An arginine stuck out from one helix of the target, an HTH iclR-type domain-containing protein from Caulobacter, and both helices of a 92-residue minibinder gathered around it. Binder aspartates paired with its charge, a leucine lay against it, and one of the binder's own arginines sat close by.

The target sequence: MSPQTPPAVVRNHLSLGADFSLRFLALFSPMFDGDVVMTLVFVAAVQASTQHLRQGGRGVTLPGAFFADELRRPTSISALARSLAMPVETTRRYVIKLAARGWIQRTSAGGVQVTSSALARPDIQAALAANSANLERLAADLRRLARLREA

The starting binder: GEDREERREALYAILIRFHRAFLATLDNLAEDAQRDDDAIRAEHDASGDDDDDEEELDEKLDAVDKEYNRKLTAAILGYAAFNRKINPLIDA

The two are predicted to dock like this:
């Protein structure tokens, strides 16, 4: 017997999640001239480089707006493609384009690493602040929906 | 009252169906791009080892990427437009 989330909860989660995700793309895609695929590959590279810190919970307590460069780990093109459900060779070609623009760099082992200069950009910082506010809004909406179900 | 709740349920059902269709579209676009990439590479491997063939290969693969990007972007923008249209109706 499959446990199932109530249909109303699924609908509400889809609406809220779609709104957040689309606002996320609107915040970041201008930095890549509106290229949505390039935006997705860049953000996936940022997220992959710190996943080990988030899984352990240690990143939550670390100070600073950025994780230090030595804490971030390179990721493989295959892992990026898998996380995005994108073709591997397409992902590789976008990695090359991002590297040519200085957003990422390739390690000697072939890994992908986001540059500190990219993360320090004022437009990236402003978009991160706006995204944090959108995330707090989503969290508040989810808590409100949970309280309404219990009432 | 009840008419309002029935309308909301119908709009939510439409939202869920559209979301599932959107996700299926994303999967199909990735599968199509992979298939096109594989076909281009297989044709290249069968035709020989000319240096001009390598430039032609790169151009064909770039075209696959551009088409994938165009279709993915259009699907995402269409999904965004749908959400902007339906969300106010749910709240009404």
């Amino acid at each position: 017997m499959s446990p199932q989330t109530p249909p109303a909860v699924v609908r509400n989660h889809l609406s809220l999640g779609a709104d957040f995700s689309l606002r996320f793309l609107a915040l970041f895609s201008p930095m890549f001239d509106g290229d949505v695929v390039m935006t997705l590959v860049f953000v996936a590279a940022v997220q992959a480089s710190t996943q080990h810190l988030r899984q352990g919970g240690r990143g939550v307590t670390l100070p600073g707006a950025f994780f230090a460069d030595e804490l971030r780990r390179p990721t493989s093109i295959s892992a990026l493609a898998r996380s995005l459900a994108m073709p591997v060779e397409t992902t590789r070609r976008y990695v090359i384009k991002l590297a040519a623009r200085g957003w990422i760099q390739r390690t000697s082992a072939g890994g992908v690493q986001v540059t500190s200069s990219a993360l320090a950009r004022p437009d990236i910082q402003a978009a991160l602040a706006a995204n944090s506010a959108n995330l707090e809004r989503l969290a508040a909406d989810l808590r409100r929906l949970a309280r309404l179900r219990e009432a | 009252g009840e008419d309002r709740e029935e309308r909301r349920e119908a709009l939510y059902a439409i939202l869920i169906r559209f979301h599932r269709a959107f996700l299926a579209t994303l999967d199909n676009l990735a599968e199509d791009a992979q298939r096109d990439d594989d076909a281009i590479r297989a044709e290249h491997d069968a035709s020989g080892d000319d240096d001009d063939d390598e430039e032609e290969l790169d151009e064909k693969l770039d075209a696959v990427d551009k088409e994938y990007n165009r279709k993915l972007t259009a699907a995402i923008l269409g999904y965004a437009a749908f959400n902007r249209k339906i969300n106010p109706l749910i709240d009404a």

That central arginine was the target's R93. Near it, the target's V37, M86 and T90 formed a patch under the binder's second helix, while the binder's first helix ran past the target's R11 and L14. All structures and binding effects described here came from computation, not from measurement. Each variant was built on the best design so far, called the working design, and compared with it.

The first variant combined I16T, Y68T and N83D. The binder's I16 had rested against the target's R11 and L14, Y68 had covered the V37, M86 and T90 patch, and N83 had grazed A18 and L22. The predicted verdict was a large loss. No reliable bound pose emerged. Shrinking two large side chains to threonine probably cost hydrophobic packing, though no single edit could be blamed.

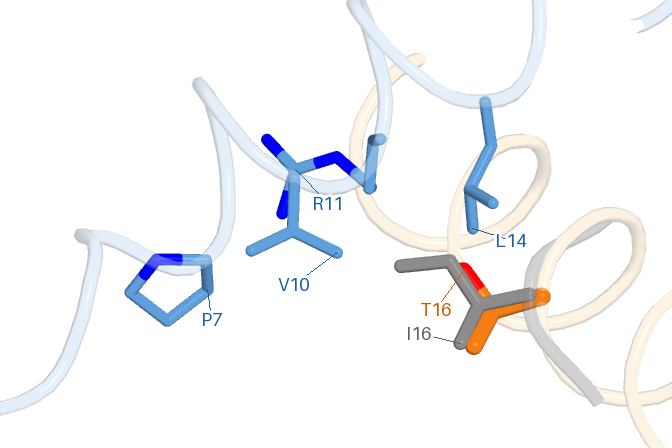
I16T laid onto the earlier pose, with the old side chain gray, the new one orange and the target's P7, V10, R11 and L14 blue. Dashes in these pictures mark polar contacts in a single prediction; the text counts only contacts that most of the models share.

Next, L61K changed the second-helix leucine that lay against the target's R93. With the working design as reference, modelled binding came out worse. The binder could not be placed with confidence, perhaps because lysine brought a positive charge up to an arginine.

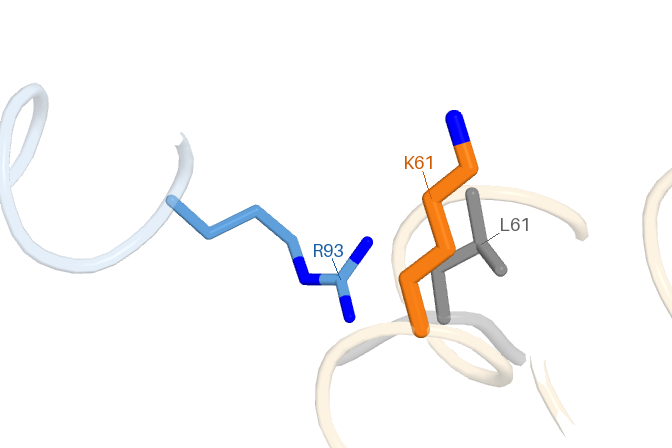
L61K beside the target's R93.

Y68V put a small, branched side chain where the binder's tyrosine had covered the target's V37, M86 and T90. The predicted advantage went to the working design, by a wide margin. The variant had no convincing pose. Valine is hydrophobic, but it likely could not span the surface that the ring had covered.

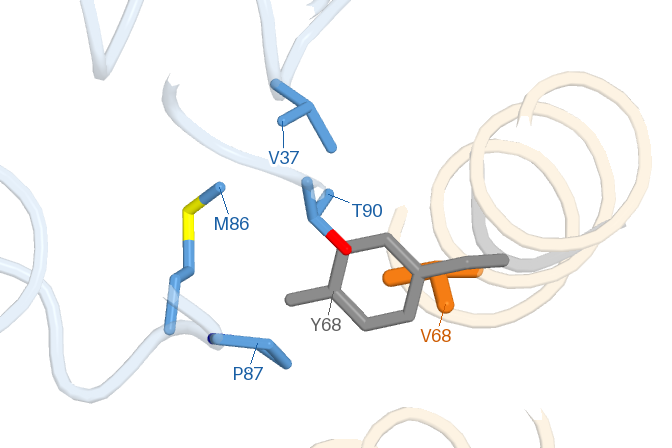
Y68V with the target's V37, M86, P87 and T90.

On the first helix, A30R lengthened an alanine that had only brushed the target's A85 and P87. The computed verdict was a loss. The bound arrangement became uncertain, and alanine's faint contacts did little to explain why. Arginine's broad tip may have fitted poorly against that loop.

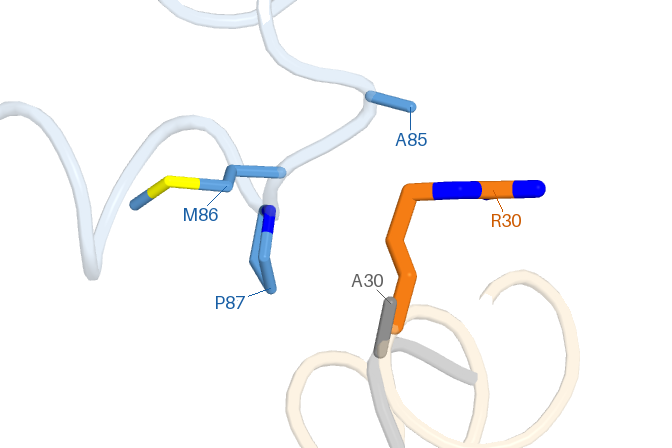
A30R beside the target's A85, M86 and P87.

Y68I offered the target's V37, M86 and T90 an isoleucine in place of the binder's tyrosine. Predicted binding was far worse than the working design's. Again there was no dependable pose. Together with valine, this suggested that greasiness alone was insufficient here, and that tyrosine's reach or flat ring mattered.

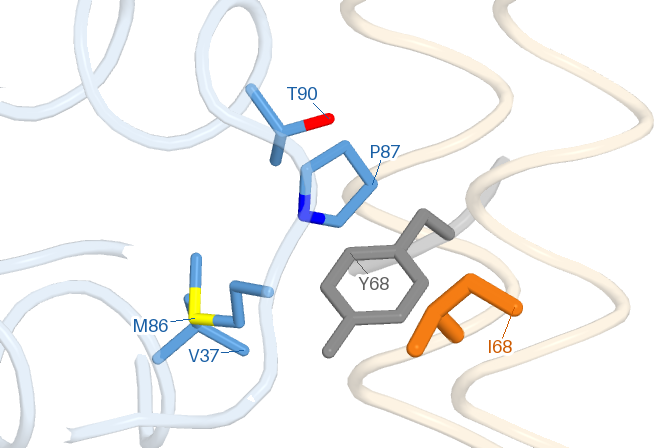
Y68I facing the target's V37, M86, P87 and T90.

Y12W, D65Y and I76V came together. The binder's Y12 had leaned on the target's R11 and hydrogen-bonded to N12, D65 had a salt bridge to R93 and a hydrogen bond to T90, and I76 had touched L25. The working design held a large predicted advantage. With no trustworthy pose, crowding by the larger aromatic side chains was only one possible cause.

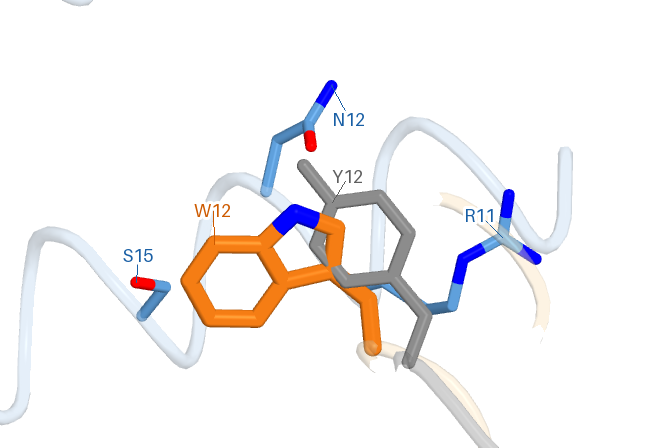
Y12W laid onto the earlier pose, near the target's R11, N12 and S15.

Another variant carried E9I, A13P, L61Y and Y79N. The binder's E9 had paired with the target's R11, which A13 just reached, while L61 had met R93 and Y79 had met A18. The calculation returned a loss. No clear complex formed in the model. Proline may have disturbed the first helix, since it cannot donate a backbone hydrogen bond, but its effect was not isolated.

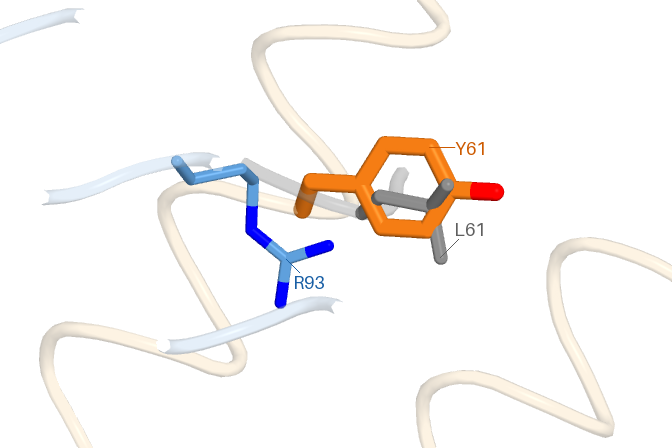
L61Y next to the target's R93.

D37Y, L61G, N69E and A80V followed. The binder's D37 and L61 had both engaged the target's R93, N69 had hydrogen-bonded to D35 and Y94, and A80 had sat against L22. Modelled binding was worse than the reference. The pose was unresolved. Plausible contributors included a glutamate facing the target's acidic D35 and a flexible glycine within a helix.

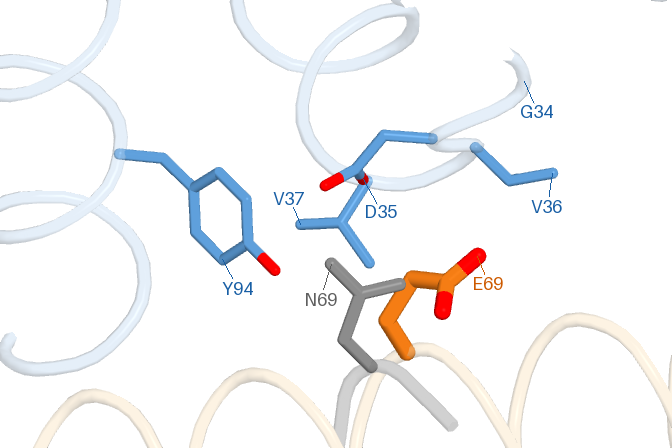
N69E among the target's D35, V36, V37 and Y94.

Then came Y12H, D62P, D65H and N87V. All replaced binder residues with polar links to the target: Y12 to N12, D62 to K97, D65 to T90 and R93, and N87 to S15. The prediction strongly favored the working design. The variant lacked a credible pose, possibly through losing those links, possibly through proline straining the second helix.

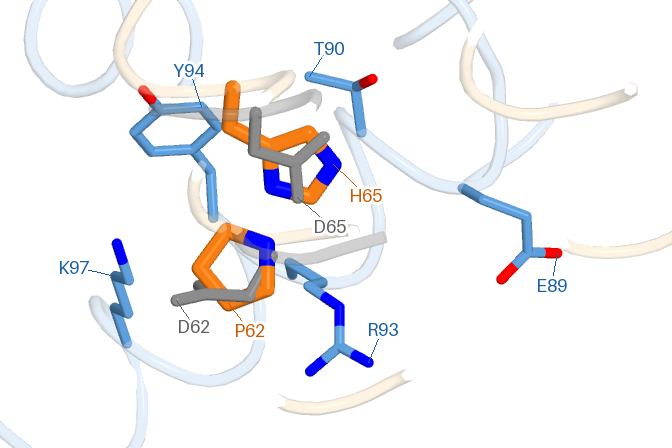
D65H and D62P near the target's T90, R93, Y94 and K97.

Y12F, D37E, T73I and Y79E spanned both helices. The binder's Y12 had contacted the target's R11 and N12, D37 had paired with R93, T73 had skimmed V36, and Y79 had covered A18. The predicted verdict was a loss. No firm placement was found. Phenylalanine lacks tyrosine's hydroxyl, and glutamate is an awkward partner for a nonpolar alanine, so either change could have contributed.

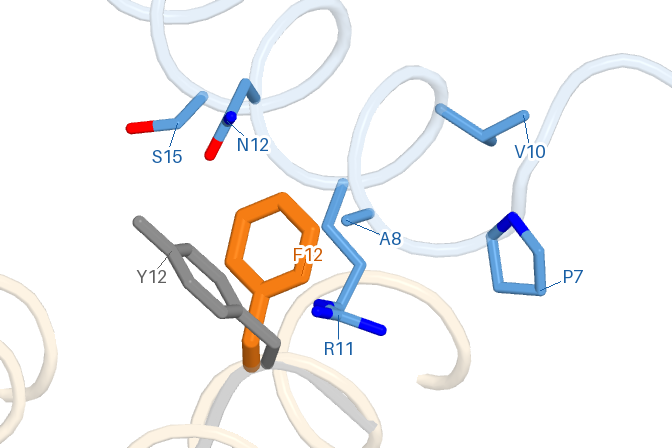
Y12F laid onto the earlier pose, with the target's A8, R11, N12 and S15.

The next variant joined Y12D, R41H and D91N. The binder's Y12 had lain along the target's R11, and R41 had formed a salt bridge with E89 while sitting near the like-charged R93. D91, in a binder loop, had no lasting contact. Against the working design, computed binding was far better.

D12 kept the packing on the target's R11 and added a salt bridge to it, as the binder's E9 lost its own. H41 made no steady contact, and N91 only grazed the target's L145. Elsewhere, the binder's L15 shifted from S15 to R11, and D65 lost its hydrogen bond to T90. Better charge matching around both target arginines was a reasonable explanation, though the credit could not be divided. All three edits entered the working design.

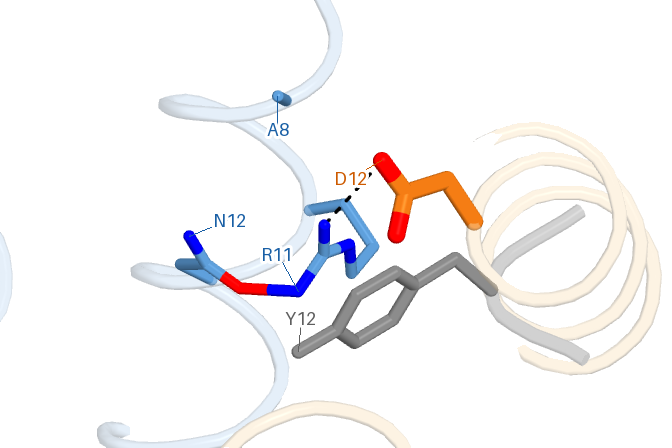
Y12D with the target's A8, R11 and N12.

On that background, D37N and D65N neutralized binder aspartates that had paired with the target's R93, and T73P replaced a threonine now resting on V36. The modelled advantage lay heavily with the working design. No reliable pose remained, and the effect of losing charge could not be separated from that of a mid-helix proline.

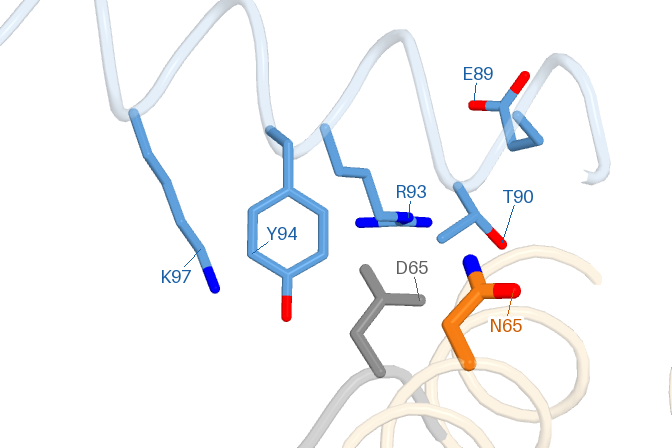
D65N near the target's E89, T90, R93 and Y94.

D65A, alone, trimmed away a binder aspartate that had pressed against the target's R93 and formed a salt bridge with it. The predicted verdict was a gain. A65 settled against the target's T90. The binder's I16 picked up L14, A33 met P87, and Q34 hydrogen-bonded to the backbone of V88. Meanwhile, A30 left the target's P87, and D37 and L61 lost their links to R93. A small, helix-friendly side chain may have let the binder seat itself better, outweighing the lost salt bridges. D65A was carried forward.

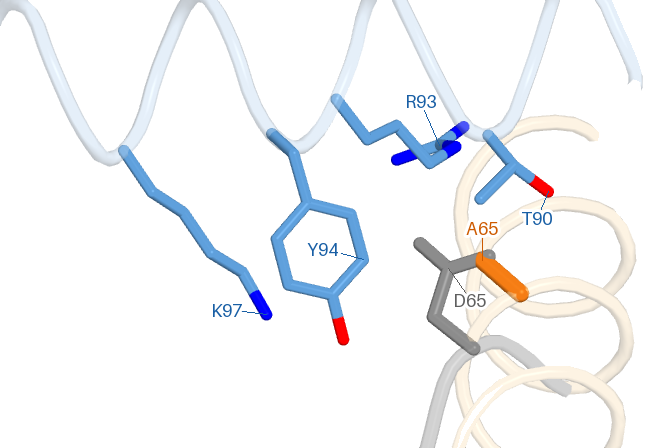
D65A facing the target's T90, R93, Y94 and K97.

N87D added a negative charge to a binder loop residue that had been just within reach of the target's D19. Predicted binding was roughly equivalent to the reference. D87 found no steady partner, which was consistent with so little change, and the edit was not kept.

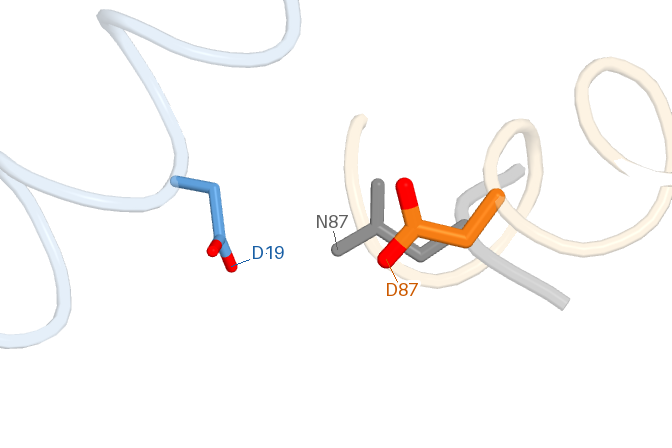
N87D near the target's D19.

D12E, L15M, I16N and D58E were tried as a set. The binder's D12 and L15 had engaged the target's R11, I16 had nestled among P7, V10, R11 and L14, and D58 had paired with R93. The comparison gave the working design a large predicted lead.

E12 kept the salt bridge to the target's R11, M15 touched R11 and L14, and E58 paired with both R92 and R93. N16, however, held no steady contact, and the binder's Q34, I76 and Y79 lost contacts farther away. Putting polar asparagine into a largely hydrophobic spot was the likeliest cause, although it was not tested alone.

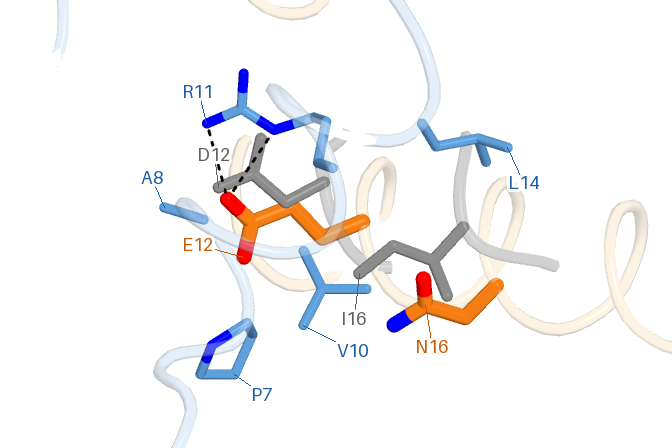
I16N and D12E with the target's P7, A8, V10, R11 and L14.

A30K, Q34D, N83I and N87D made up another variant. The binder's A30 had brushed the target's A85 and P87, Q34 had bonded to the V88 backbone, N83 had rested on L22, and N87 had hovered by D19. The computed verdict was a gain.

K30 lay across the target's A85, M86 and P87, D34 touched P87, I83 just reached A18, and D87 hydrogen-bonded to S15. The binder's D62 also gained a salt bridge to K97, and A65 met R93. Lysine's flexible carbon chain may have suited the nonpolar loop. Arginine had fared worse there, but alone and on an earlier design, so the two were not directly comparable. All four edits joined the working design.

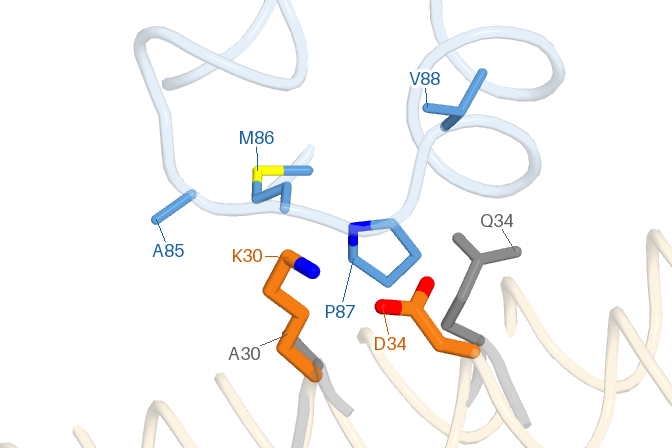
A30K and Q34D along the target's A85, M86, P87 and V88.

I16W, K30W and A65Y introduced large aromatic rings. The binder's I16 had fitted among the target's P7, V10, R11 and L14, K30 had covered A85 through P87, and A65 had touched T90 and R93. Modelled binding came out far worse than the working design's. No convincing pose was found, perhaps because one or more of these sites lacked room for a ring.

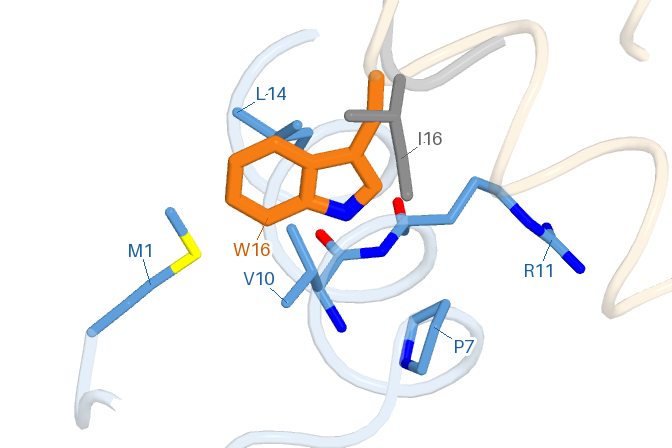
I16W laid onto the earlier pose, among the target's P7, V10, R11 and L14.

D49G removed a side chain from the loop between the binder's helices, where it had made no lasting target contact. The prediction was close to a tie. Glycine had no steady contact either, as seemed natural away from the interface, and the working design stayed as it was.

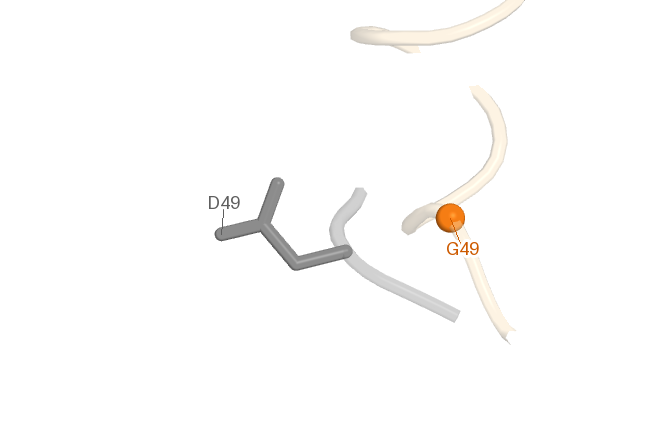
D49G, with no target residue close enough to draw.

The best design overall carried Y12D, A30K, Q34D, R41H, D65A, N83I, N87D and D91N. It was predicted to bind far better than the starting binder, with a confidently modelled interface.

Its sequence: GEDREERREALDAILIRFHRAFLATLDNLKEDADRDDDAIHAEHDASGDDDDDEEELDEKLDAVAKEYNRKLTAAILGYAAFIRKIDPLINA

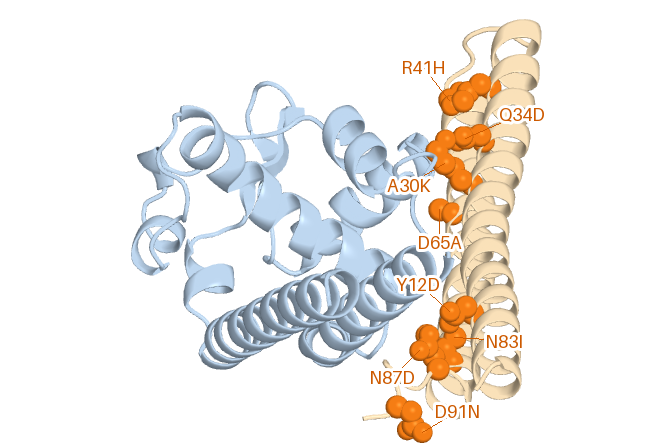
The whole final complex, with the target pale blue, the binder pale orange and side chains that differ from the start as orange spheres.

For a binder to this target, the predictions favored well-fitted packing with acidic residues around it. The clearest requirement was the binder's Y68, spread over the target's V37, M86, P87 and T90, where neither valine nor isoleucine could substitute. Beside it, N69 supplied hydrogen bonds to the target's D35 and Y94. The binder's I16 gave a medium-sized hydrophobic group to the P7, V10, R11 and L14 patch, while I76, Y79 and A80 covered L25, A18 and L22, though these positions were only edited in groups.

The favored design met the target's positive charges with aspartates: D12 for R11, D58 for R93 and D62 for K97. It also had histidine at binder position 41, hydrogen-bonded to the target's E89, and lysine at position 30, stretched along the A85 to P87 loop. Not every salt bridge was worth keeping, since binder position 65 did better with a small alanine. The predictions argued against shrinking Y68, putting lysine at position 61 or putting arginine at position 30. Less directly, they discouraged polar residues at position 16, bulky rings at positions 16 and 65, and proline within either helix.